The binding site on RuvC, the bacterial endonuclease that resolves Holliday junctions, poses a problem of mixed chemistry. Valines, a methionine and aromatic rings lie among glutamines, glutamates and the backbone of a loop, so a binder has to cover nonpolar surface while finding partners for the polar groups beside it. All structures and effects described here are computed, and none has been confirmed by experiment.

Target sequence: MGMPFPGFERRMLILGIDPGSSSTGFGLVRNDGRNLVHVHHAQVSLAAKKTTSQKLARLYAATMEILREFQPEQAAVEGIFYGHNVKSMIVLGQARGAAMVAVANYGLEIAEYPPSVVKQAVVGYGKATKEQVQQMVAVVLNQRKIAGEHAADALAVAICHHHHQQLRHWEAKVKPL

Starting binder: NIEAILEVIAEFLEQRIRIAEKGLRHFRENLDSPDEELRRLSAVSVEDFSDFLEYEARPALRIVRRALRRVRRQ

Modelled complex:
């Protein structure tokens, strides 16, 4: 190990994923020593696929394409939203499953964060509206605008993961042996 | 130890405050945006971010910093 605190001074590329059955977002950010830097974002439509299994297969393939092209060191996804109807939650769970399997097959563990935790990381407080979060993603990453709702949400998850890793680093400093 | 714990809490609060201050500046700059939706969002957001800073985050940081001063005095 070259550093006393893993990841603190090390540049890390983080992939955030916002999986959906109609469209899926990908967001990539890197720590460049002091700042969180935007690297890439994409939104992939699944609308051309006719069946659920074909949509999930495309989602898996799109996730693998991003993983192979950018080779991130870490991956994160937002936790399940309670309050949707059962059918919508099943569809969301299937999409999440396909993305998570792709990440696992690539060789990464995937972190999950509750929606309120993602909002706190991006905006400062957890009761922020979706529109506030999307504006703040651009602000935090020094971008004029982030095209694509799902891509912005994926970047929000990646920002959240970065901040959570900083908290884990600080927590380790205060723990006994 | 207690000092290290308080320092971590202070760092966390300071980070949240910096993010919220960036947001407040952003939405203030957009209060007269030609984009009607951004203009409306900005008016609401200036209040939301200001309330968070004034009534939640900054008071919490002041409490933590006072506790740190007490611990460091011995």

The binder has two helices and 74 residues; every residue numbered 120 or higher below belongs to the target. Helix 1 runs from target V174 and W170, past H163 and V123, to V139 and Q135. Helix 2 lies against target E131, Q132 and the G124–Y125 loop. Each step mutates the current lead, initially the starting binder, and is compared with it.

## Step 1

L38R/F49V/F52Y ranks far lower than the current lead. In the lead, F49 rests against target V123, Y125 and M136, F52 covers G124 and Y125, and L38 only grazes Q135. The variant cannot be placed reliably on the target, so its contacts are unknown and no single mutation can be blamed.

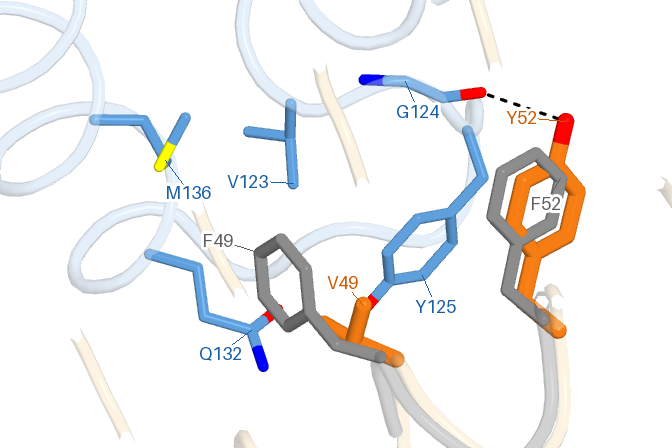
F52Y and F49V near target V123, G124, Y125 and M136, with old side chains gray, new ones orange and target residues blue. Only one of the repeated predictions is pictured each time, with dashes for its possible hydrogen bonds; some don't hold up in repeat predictions, and the text doesn't count them.

## Step 2

V44T/S45T gives a large predicted loss. On helix 2, T45 keeps the serine's hydrogen bond to target Q132 and adds packing there, while position 44 makes no lasting contact in either form. Elsewhere, binder K22 gains contacts with V139 and N142, and F52 loses Y125. These shifts do not readily explain so large a drop.

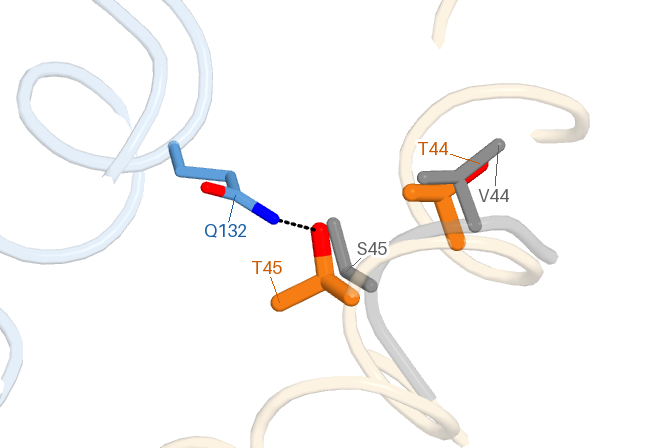
S45T and V44T shown with target Q132.

## Step 3

A20S/F27A/D48E is computed to be strongly unfavorable. It puts a hydroxyl where A20 brushes target V123, removes the F27 ring from Q135, and lengthens the acid that hydrogen-bonds to Q132. Lost packing or altered hydrogen-bond geometry could be responsible, but the modelled complex is too uncertain to tell.

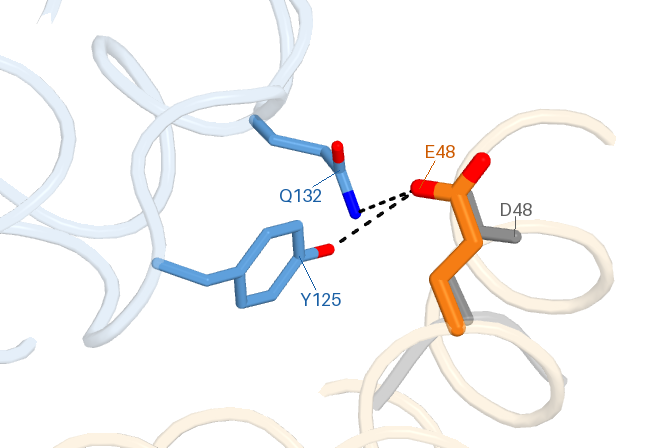
D48E beside target Y125 and Q132.

## Step 4

With G23F/F27L/D48W, predicted affinity falls sharply. G23, in helix 1, sits just within reach of target M136, where a phenyl ring may not fit. F27L replaces the ring on Q135, and D48W gives up the carboxylate that bonds to Q132. No dependable binding mode emerges to test these explanations.

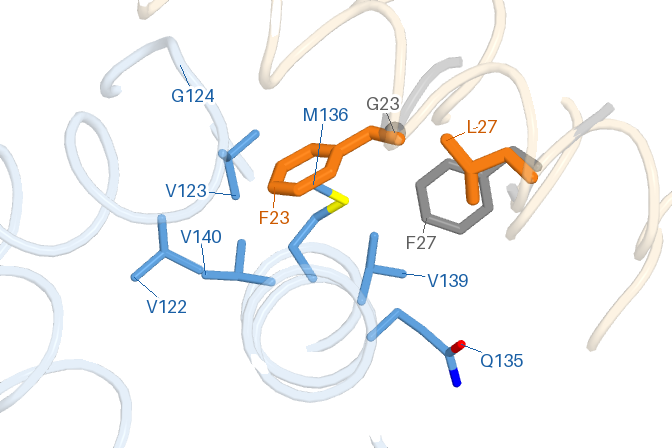
G23F and F27L laid onto the earlier design's pose, near target V123, Q135, M136 and V139.

## Step 5

I19M/S45T scores below the current lead. I19 contacts target V123, whereas the longer methionine also reaches V122, V140 and H163; T45 again bonds to and packs against Q132. Binder Q15 switches its hydrogen bond from Q166 to H163, R16 gains one to the G124 backbone, and H26 loses its bond to Q135. Touching more target residues does not by itself improve the prediction.

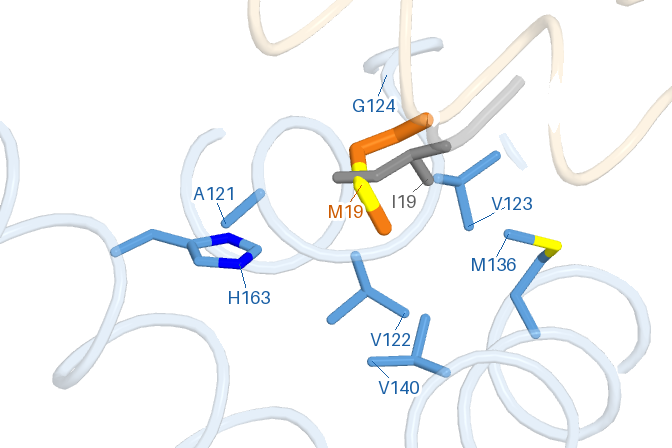
I19M among target V122, V123, V140 and H163.

## Step 6

S45N/F52Y produces a steep predicted loss. Asparagine changes the reach of the side chain that bonds to target Q132, and tyrosine adds a hydroxyl to the ring over G124 and Y125. The variant has no trustworthy placement. That makes F52Y suspect, given step 1, though it has never appeared alone.

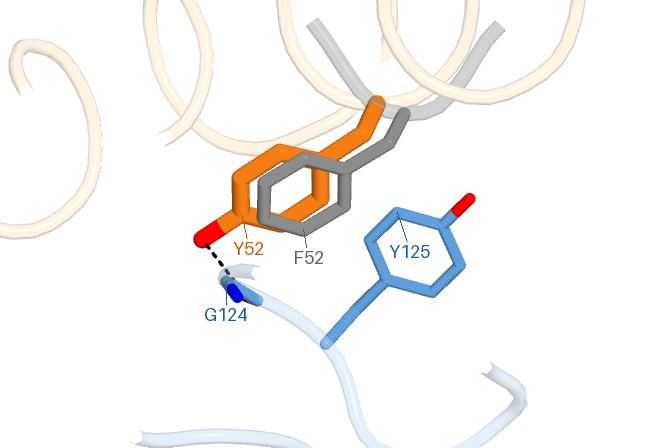
F52Y next to target G124 and Y125.

## Step 7

I5W/G23M ranks much lower. W5 reaches target V174 and K175 from a position that had no stable contact, and M23 extends onto V123 and M136. Meanwhile binder F49 loses M136, while K22 gains it. Together with step 4, this suggests that bulk at position 23 crowds the interface, although the tryptophan may contribute.

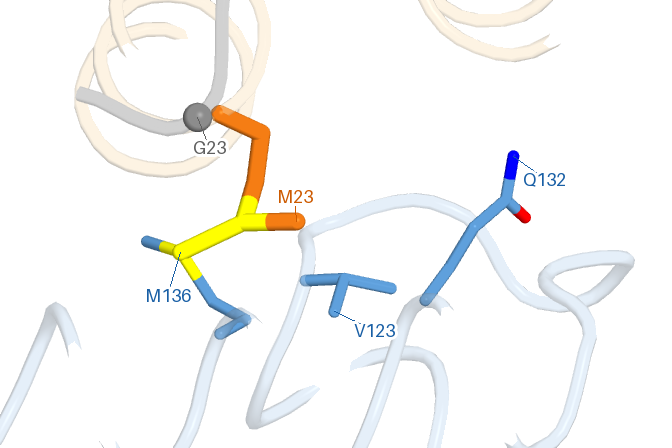
G23M with target V123, Q132 and M136.

## Step 8

V8T/F49R/F52L scores far below the current lead. It makes the side chain against target W170 more polar, brings a charge to the largely nonpolar patch of V123, Y125 and M136, and removes the ring over the loop. Each is a plausible cost, but the prediction settles on no reliable complex.

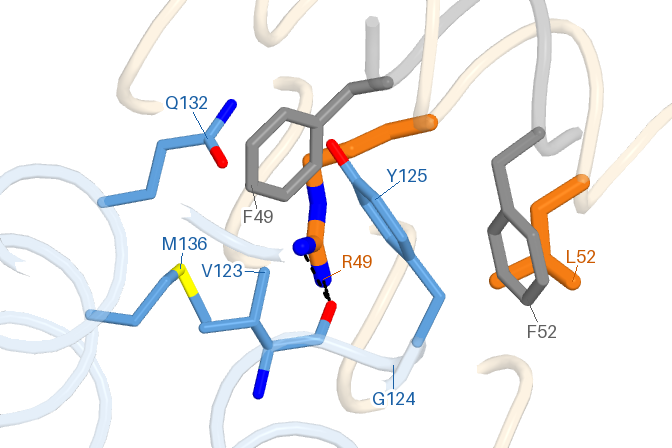
F49R and F52L facing target V123, G124, Y125 and M136.

## Step 9

E11I/R16Y/I19Q is computed to be unfavorable. I11 adds target L167 to the existing W170 contact. Y16 still lies against Q120 and G124 but lacks the arginine's hydrogen bond to the Q120 backbone, while Q19 stays on V123 and bonds to the V122 backbone. Losing the arginine's bond, or placing an amide among valines, may outweigh the additions. The starting binder remains the lead.

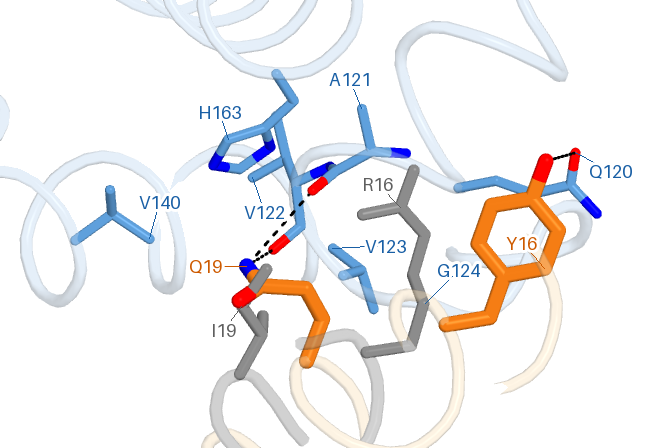
I19Q and R16Y along target Q120, V122, V123 and G124.

## Step 10

Q15H/S45T/F49A ranks higher and becomes the current lead. H15 still packs against target H163, but hydrogen-bonds to the A121 backbone where glutamine bonded to Q166. T45 keeps the Q132 bond, and A49 gives up nearly all the phenylalanine's packing, just skimming Y125. Binder F12 gains H164 and L167, R16 bonds to the G124 backbone, and H26 loses its Q135 bond.

A rigid imidazole anchored to backbone is a plausible source of the gain, though the three mutations are not separated. The large ring at 49 is evidently dispensable in this combination.

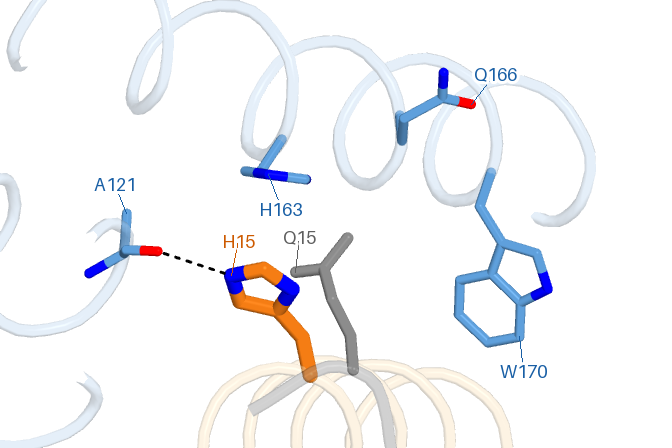
Q15H with target A121, H163, Q166 and W170.

## Step 11

H26Y/R65E brings a predicted gain, and both mutations are carried forward. In the lead, H26 only packs against target V139. Tyrosine keeps that contact and also lies against Q135 and hydrogen-bonds to it, suiting a spot where a valine neighbors an amide. Position 65 has no persistent target contact either way, so Y26 is the likelier cause, though the charge reversal could matter.

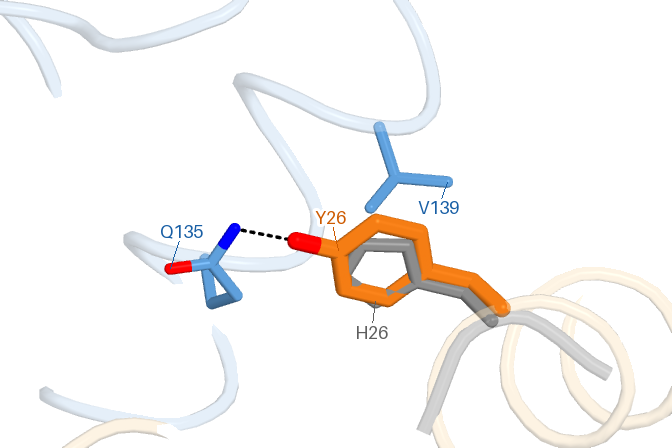
H26Y against target Q135 and V139.

## Step 12

With I2L/F12D/K22L, predicted affinity rises, making this the current lead. F12 lay against target Q120 and L167; aspartate keeps L167 and hydrogen-bonds to H163. L22 extends the lysine's V139 contact to V140, and position 2 stays clear of the target. Pairing an acid with a histidine and a leucine with two valines probably offsets the lost contacts of binder V8 with W170 and I19 with M136.

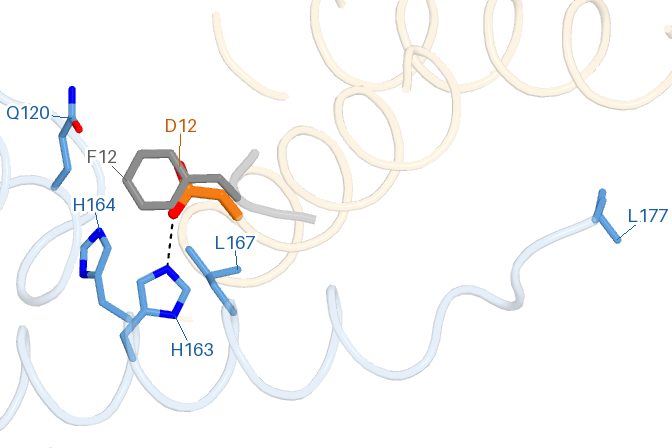
F12D near target Q120, H163, H164 and L167.

## Step 13

Y26W/T45V/A49S scores below the current lead. Tryptophan keeps target V139 but loses both the packing and the hydrogen bond at Q135. Valine resembles threonine in shape but has no hydroxyl, and the Q132 bond disappears. S49, like alanine, hardly reaches Y125. Disengaging from both glutamines is the likely cost.

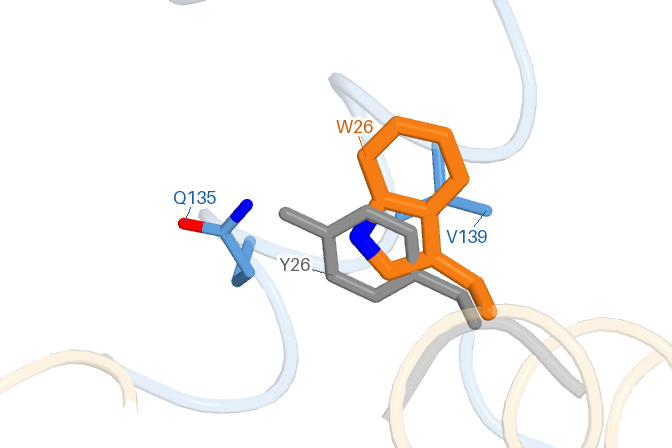
Y26W beside target Q135 and V139.

## Step 14

E11M/L41Q/A49F gives a predicted loss. M11 retains target W170 but drops L167. Q41 exchanges leucine's packing across E131, Q132 and Q135 for a hydrogen bond to Q135, and binder Y26 loses its hold on that residue, perhaps through competition. F49 regains V123, Y125 and M136, which does not rescue the combination.

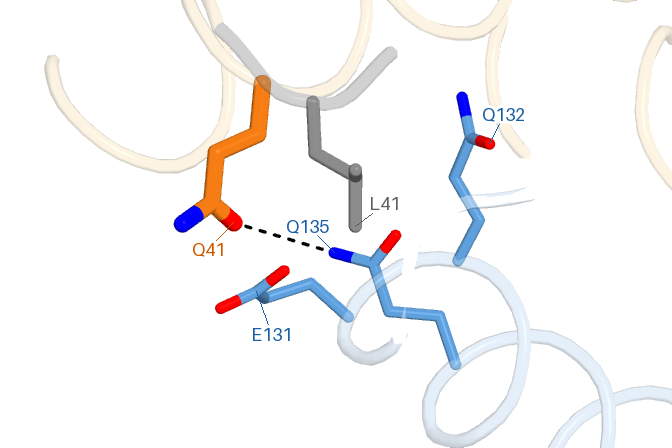
L41Q with target E131, Q132 and Q135.

## Step 15

A4D/Y26F ranks about level with the current lead and is not carried forward. A4 only grazes target V174, while D4 forms a salt bridge with K173. F26 preserves the packing on Q135 and V139 without the hydrogen bond. Either the tyrosine hydroxyl contributes little, or the salt bridge compensates for its removal.

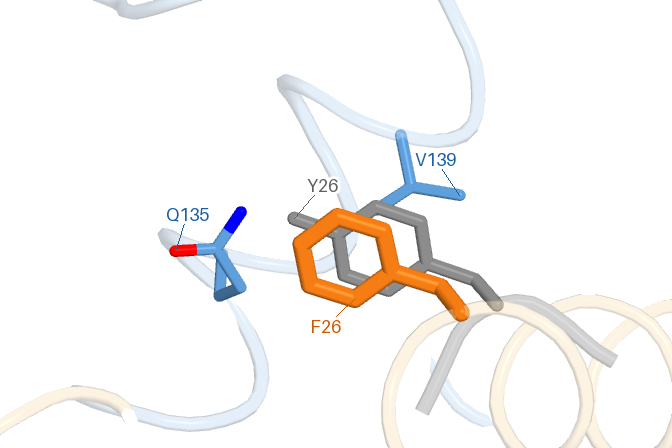
Y26F over target Q135 and V139.

## What this target wants from a binder

The best design is the lead from step 12, which carries I2L/F12D/Q15H/K22L/H26Y/S45T/F49A/R65E. It ranks far above the starting binder, and its interface is predicted with confidence.

Final binder: NLEAILEVIAEDLEHRIRIAELGLRYFRENLDSPDEELRRLSAVTVEDASDFLEYEARPALRIVERALRRVRRQ

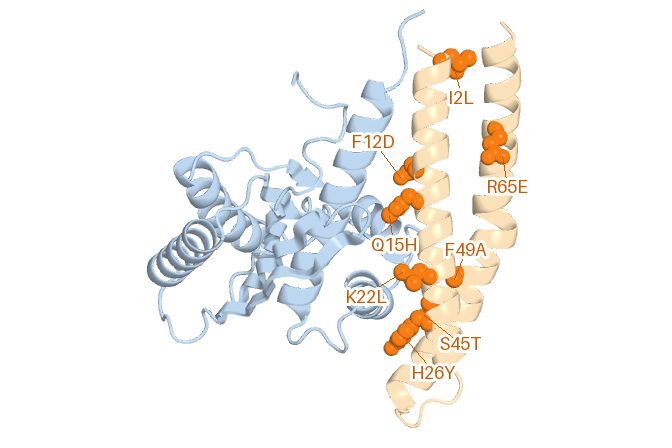
The whole final complex, with the target pale blue, the binder pale orange and side chains that differ from the start as orange spheres.

Because mutations always came in groups, preferences at single positions are inferences. On helix 1, the predictions favor hydrogen-bonding side chains at 12, 15 and 16: aspartate for target H163, histidine for the A121 backbone and arginine for the G124 backbone. They favor aliphatic I19 and L22 against the valines at 122, 123, 139 and 140, and tyrosine or possibly phenylalanine at 26 to span Q135 and V139. F27 covers Q135 and M136, and E11 lies along L167 and W170.

On helix 2, the favored arrangement has leucine at 41 across E131, Q132 and Q135, a small hydroxyl side chain at 45 and aspartate at 48 bonding to Q132, and phenylalanine at 52 over the loop. Alanine suffices at 49.

The predictions disfavor combinations that add bulk at 23, replace F27, D48 or F52, or take both hydrogen bonding and packing away from Q132 or Q135. Extra contacts alone are a poor guide to predicted affinity at this site.